Redesigning a minibinder against a bacterial L,D-TPase domain

The target is a bacterial L,D-TPase catalytic domain-containing protein.

Target sequence: MLWSELYNLVLDKLPGTSLLMDQRPFIYIDTRKQLLHWIDIDQAGNKTYSVSTASNGLGNRIDSCKTPIGIHCIKQKIGAGEPLGMVFSARQATGRVSNKTDNREEDEITSRILWLDGMEQGFNKGGDHDSSSRYIYIHGTSDEKRIGESVSAGCIRMKNTDVIDLFDQVVVNDVVIIQ

Starting minibinder: MSEIEKRFEKLTYELLKDYQIKTEQEKLTAAFLIVFLVFRAFKNDKEKAEKLAKEVVEIIANY

Predicted structure:
Amino acid sequence: MLWSELYNLVLDKLPGTSLLMDQRPFIYIDTRKQLLHWIDIDQAGNKTYSVSTASNGLGNRIDSCKTPIGIHCIKQKIGAGEPLGMVFSARQATGRVSNKTDNREEDEITSRILWLDGMEQGFNKGGDHDSSSRYIYIHGTSDEKRIGESVSAGCIRMKNTDVIDLFDQVVVNDVVIIQ
Amino acid sequence: MSEIEKRFEKLTYELLKDYQIKTEQEKLTAAFLIVFLVFRAFKNDKEKAEKLAKEVVEIIANY
């Protein structure tokens, strides 16, 4: 691929013309290091959180149980105002707060949900490679002891305090880059 | 070349190496990240931002 073709593809992926004038922080997820970076170049207060991504590695295909890659945005924020550890089912608060439970092995979606949408048509958006319809989230977890290990089935798990802090920093349409 | 520009070139090579960037799609994602950072770093100098963005994209394309 010629560098000029690559450059034009990059420009096409920028959210409208607003990138040249947009000063919003963005999220960069480093799956090799299992880190999520909230980056604001203009501020000294960049934040880094430990995450857990898919044990099966990286991939965009439906039913692969892999964490999708590429350029995404925040489609929807779910769970504002809920207490730490609120358990979610089908993107609905259940009313049960997750506690330590004897012998509970299953991961639960807790605290907050940031629902992702792909921004790259034919790669992570549309068809059987669509991060949104795969229900790819950044979310809190009942299995905080495994954060930093690649143990998810595709979503990006965070400690409950961390996902609440991140949730309060971001808005819908903020950019999320997964690589 | 300024110190900041040298840092962006170094960052570009480190990103390519650390992620073992190989596919055209991986290059596109890496290029998007670096260009996004360049335009933010040089928000008050669009001409310099565009020049540096093209340079780092060229590095990625030829990697």

All structures and outcomes described here are predictions from a structural model, unverified by experiment.

The starting design is the first reference. Its D18, in helix 1, makes a backbone hydrogen bond with target R32, and V35, in helix 2, rests on target V10. Is D18S/V35Y a gain or a loss for binding? A large predicted loss. The model cannot place this variant reliably. Tyrosine may be too bulky beside V10, though either replacement could be responsible.

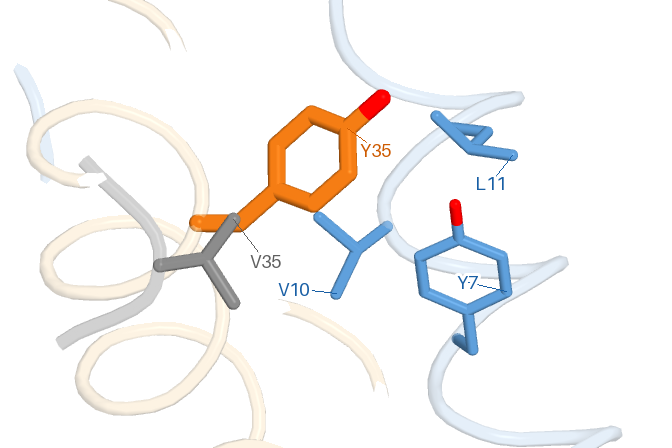
V35Y near target Y7, V10 and L11, with the old side chain gray, the new one orange and target residues blue. Each close-up shows one of several predicted models, with close polar atoms joined by dashes; a bond that most other predictions lack is treated as absent in the text.

Binder F36, in helix 2, lies against target L19 and F26. Is the effect of F36Y on affinity positive, negative or null? Negative, the model predicts. No dependable complex emerges, perhaps because the added hydroxyl is costly to bury among hydrophobic neighbors.

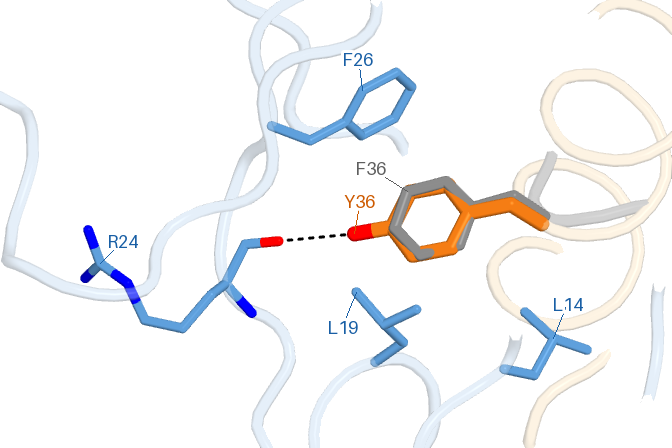
F36Y with target L14, L19, R24 and F26.

Will the target be bound less tightly after V35W, which replaces the valine touching target V10? Yes, far less tightly, by prediction. The binder's placement becomes uncertain. With this replacement made alone, the inference that large rings fit poorly here is firmer.

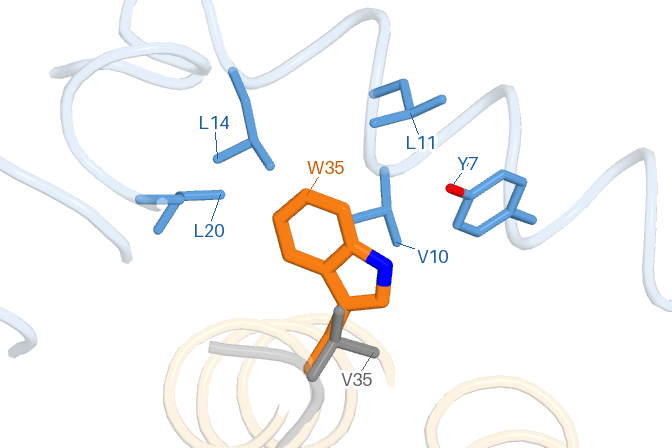
V35W with target Y7, V10, L11, L14 and L20.

Binder D18 has its backbone bond to target R32, while V57, in helix 3, touches target L6 and Y7. Would you call D18L/V57L a gain or a loss? The prediction is a heavy loss, with no settled binding mode. Leucine may crowd the target helix, or losing the aspartate may matter; this round cannot separate the two.

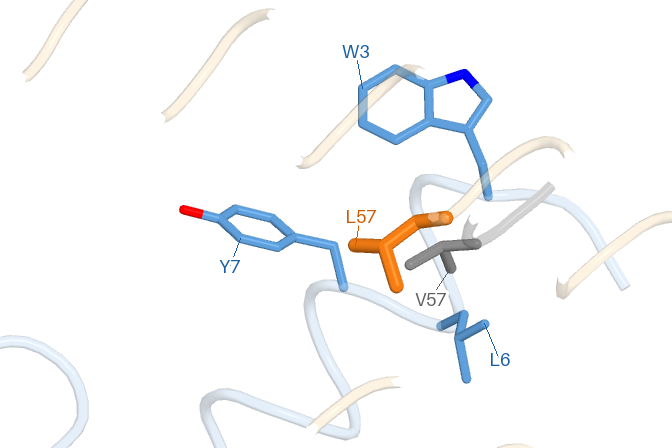
V57L with target W3, L6 and Y7.

Binder R40, in helix 2, touches target Q23 and I41, hydrogen-bonds to the backbone of target R24 and forms a salt bridge with target D40. Is the effect of R40L positive, negative or null? It is computed to be negative. The new contacts are uncertain, but leucine can make neither polar interaction, which probably explains the setback.

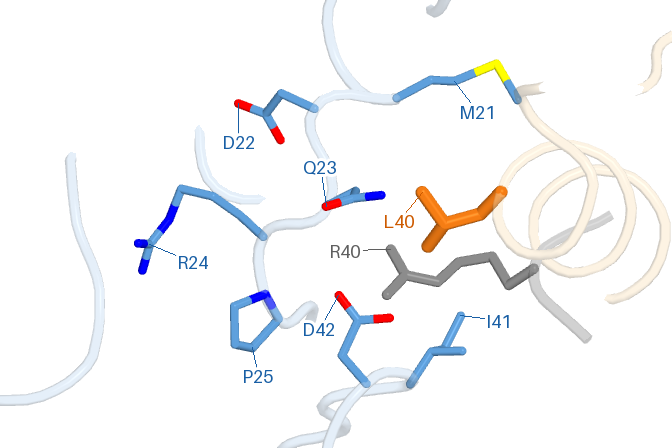
R40L with target Q23, R24, I41 and D42 among its neighbors.

In helix 1, binder Y19 hydrogen-bonds to target Y28 and D30 and leans on D30 and Q179. Will Y19H loosen binding? No, binding is predicted to tighten, and this variant becomes the reference. Histidine keeps those contacts, touches target R32 and adds a hydrogen bond to the backbone of Q179, which binder I21 now also meets. The smaller ring, with two nitrogens, seems well suited to this polar patch.

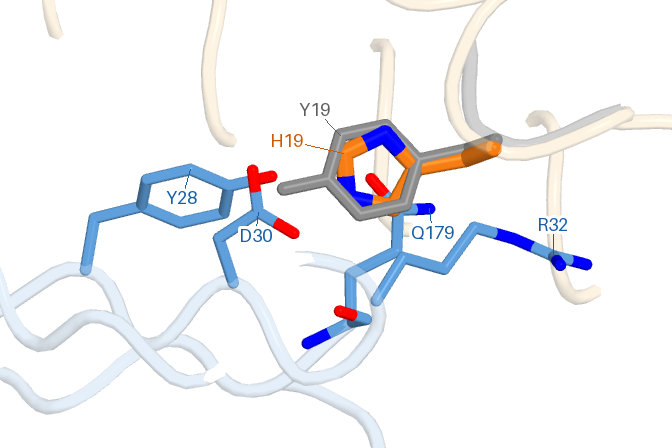
Y19H with target Y28, D30, R32 and Q179.

In this reference, D18 only grazes target R32 and K33, and E58, in helix 3, lies against target W3. Is D18N/E58H a gain or a loss? A large loss in the model, which finds no convincing arrangement. Both replacements remove negative charge, but the old contacts do not explain so steep a drop.

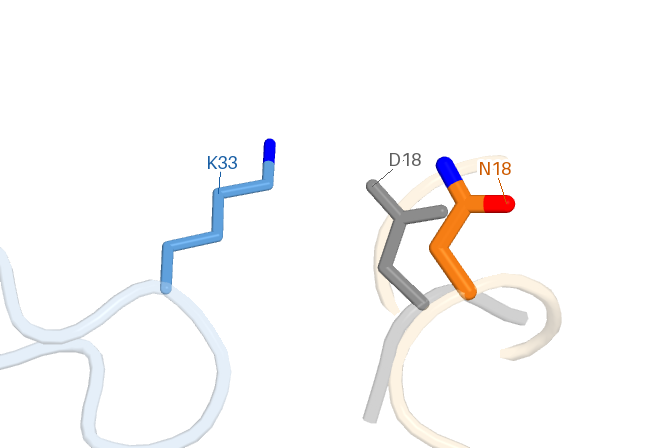
D18N near target K33, with the variant laid onto the earlier design's pose.

In helix 2, binder Q25 hydrogen-bonds to target E120 and touches target F123, while binder A31 sits against target L6. Is Q25H/A31L positive, negative or neutral for affinity? Strongly negative, by prediction, and the bound geometry is unclear. Leucine may not fit where alanine does, and histidine may forfeit the hydrogen bond.

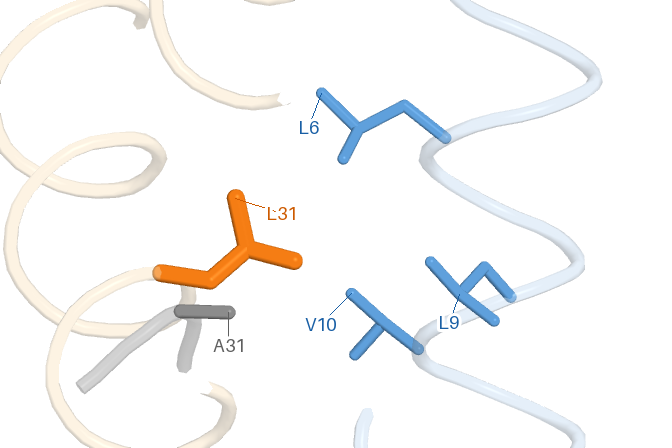
A31L with target L6, L9 and V10.

Binder L37, in helix 2, contacts target F26 and I39, and binder K54, in helix 3, lies along target W3 and Y7. Will the target be held less tightly after L37F/K54A? Yes, a much weaker hold is expected. No reliable complex appears. Phenylalanine could crowd the target's strands, while alanine lacks the long chain that covers the two aromatic rings.

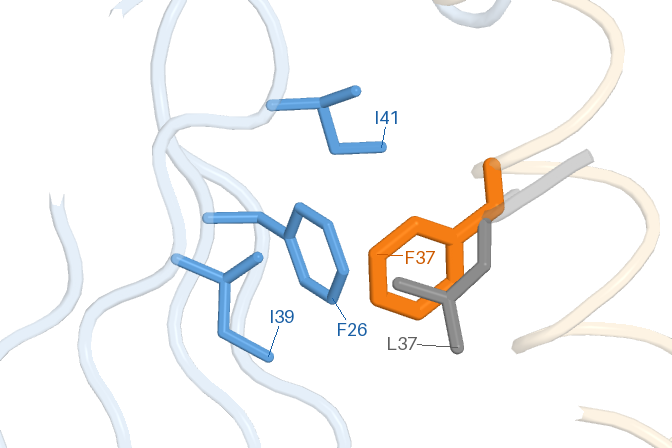
L37F with target F26, I39 and I41.

Binder R7, in helix 1, has no lasting target contact, whereas F36 in the reference nestles among target L14, L19, L20, F26 and V175. Is R7K/F36M a gain or a loss, in your view? A large predicted gain, and both replacements enter the reference. K7 likewise makes no lasting contact, and M36 touches target L14, P15 and F26. Binder F32 reaches target V175, though binder E26 loses its backbone bond to target Q179 and binder K43 leaves target Q23. Flexible methionine may fit this hydrophobic surface better than a rigid ring, but neither replacement is tested alone.

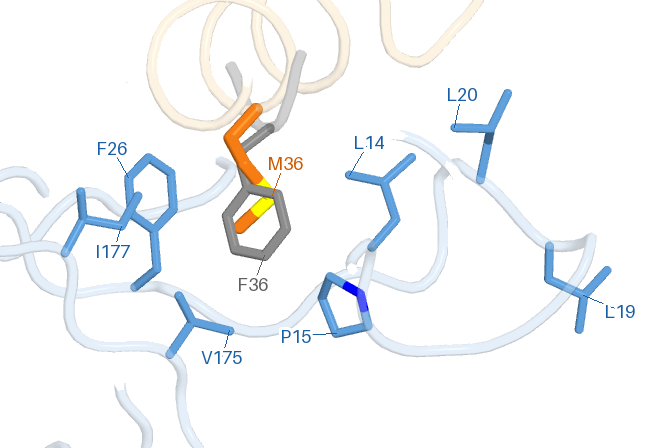
F36M with target L14, P15, L19, L20, F26, V175 and I177.

Binder L15, in helix 1, only brushes target Y28 and Q179. Is the effect of L15Y positive, negative or null? Positive in the model, so it joins the reference. Tyrosine lies against Q179 and hydrogen-bonds to it. Binder E26 regains its backbone bond to that residue, while binder H19 stops resting on it. The longer, polar-tipped side chain apparently spans a gap that leucine cannot.

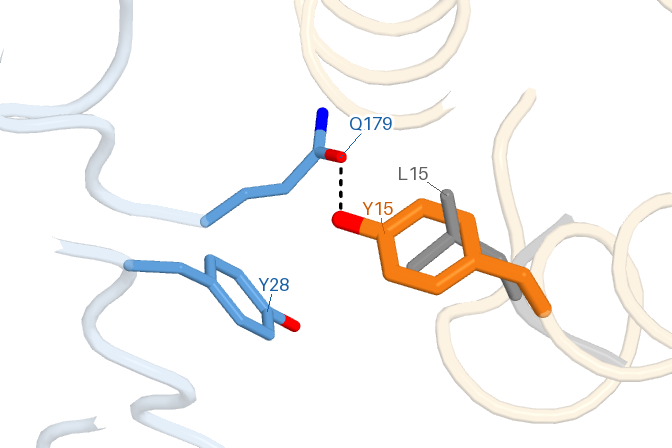
L15Y with target Y28 and Q179.

Near the end of helix 3, binder A61 touches target W3. Will A61W weaken binding? Yes, weaker binding is predicted. Tryptophan contacts target M1, W3 and L6 and hydrogen-bonds to the M1 backbone, and binder F39 picks up target M21. However, binder A31 and I60 lose target L6, and binder F32 loses target V175. The big ring seems to win its contacts at the expense of the surrounding fit.

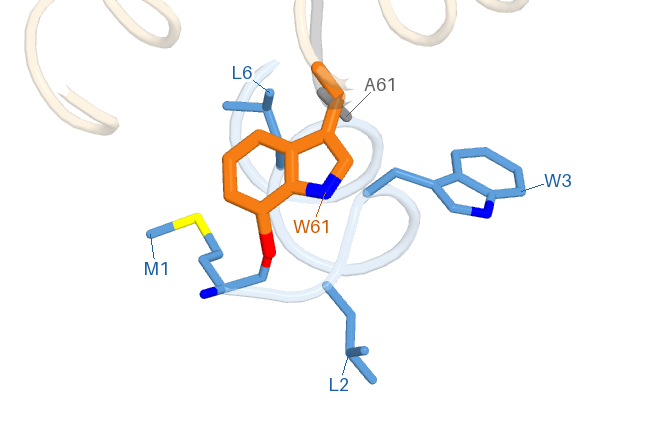
A61W with target M1, L2, W3 and L6.

In the reference, L37 rests on target I39. Does L37P bring a gain or a loss? A severe predicted loss. Proline touches target I41 instead. Binder R40 gains a salt bridge to target D42 but leaves target F26, and binder F32 loses target V175. Lacking a backbone amide hydrogen, proline probably distorts helix 2.

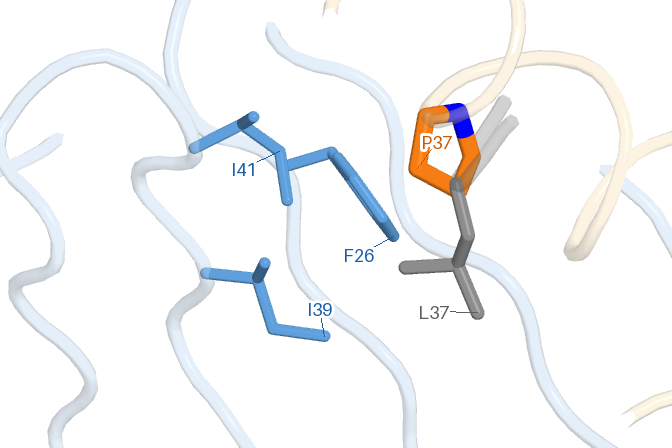
L37P with target F26, I39 and I41.

Binder I60, in helix 3, sits against target L6. Is the effect of I60K on affinity positive, negative or null? Sharply negative, according to the model, which cannot settle on a placement. A charged side chain is presumably a poor partner for this leucine.

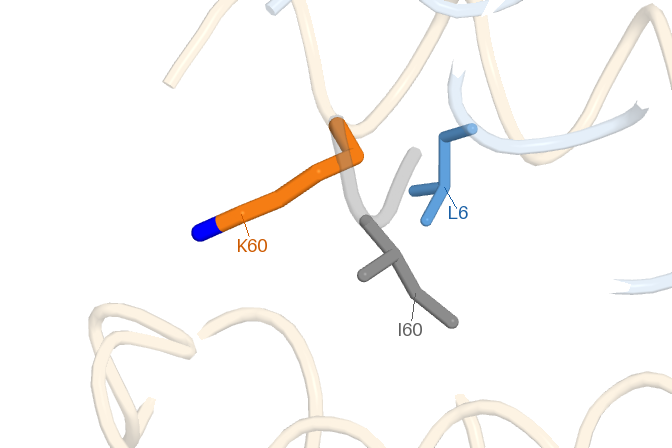
I60K near target L6, with the variant laid onto the earlier design's pose.

Binder D18 makes a backbone bond with target R32, and L33, in helix 2, covers target F26, Y28 and I177. Will the target be bound less tightly after D18S/L33V? Yes, much less tightly, the model suggests. Serine keeps the backbone bond, but valine reaches only Y28 and I177, and binder L37 loses target I39. New hydrogen bonds from binder Y15 to target Y28 and binder Q25 to target E120 do not compensate. Valine's shorter reach and poorer helix propensity are plausible causes, though D18S may contribute.

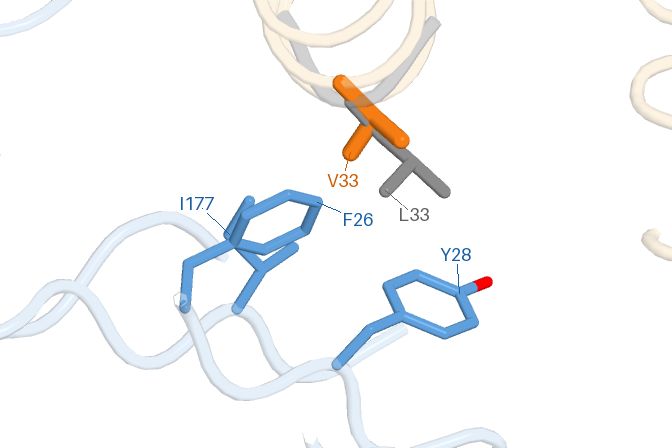
L33V with target F26, Y28 and I177.

In the reference, Q25 touches target F123, and V57 fits among target W3, L6 and Y7. Is Q25E/V57K a gain or a loss? A large computed loss. E25 keeps F123 but sits near the like charge of target E120, and K57 keeps only W3 and Y7. Binder E24, A31 and F32 lose target M1, L6 and K13, respectively. Repulsion and a charge in a hydrophobic patch may both contribute.

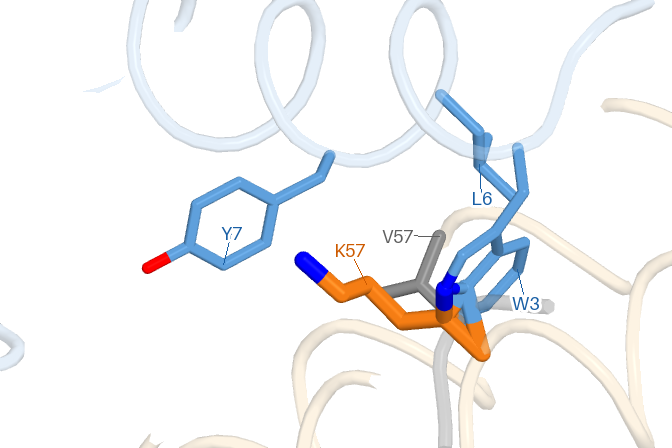
V57K with target W3, L6 and Y7.

The best design overall carries R7K/L15Y/Y19H/F36M. It has a confidently modelled interface and is predicted to bind far better than the start.

Final sequence: MSEIEKKFEKLTYEYLKDHQIKTEQEKLTAAFLIVMLVFRAFKNDKEKAEKLAKEVVEIIANY

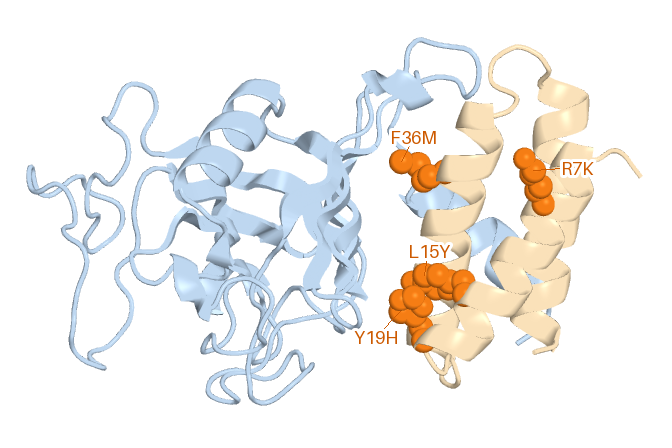
The final complex, with the target pale blue, the binder pale orange and side chains that differ from the start as orange spheres.

The predictions favor a binder whose helix 2 presents a closely fitted hydrophobic face. L28, A31 and V35 meet the target helix around L6 and V10, while F32, L33, M36 and L37 cover the strands around target F26, Y28, I39 and I177. Small side chains appear to suit positions 31 and 35, and leucine 33 and 37. Methionine is favored at 36, although its gain comes paired with R7K. In helix 3, the long chain of K54, hydrophobic V57 and I60, and small A61 fit around target W3, L6 and Y7.

At the polar edges, the predictions favor hydrogen-bonding side chains: tyrosine at 15 for target Q179, histidine at 19 for target Y28 and arginine at 40 for the backbone of target R24. Keeping binder D18 is prudent, though it is never changed alone. They argue against large rings at 35 or 61, tyrosine at 36, proline within helix 2, lysine beside target L6 and, more tentatively, a negative charge near target E120.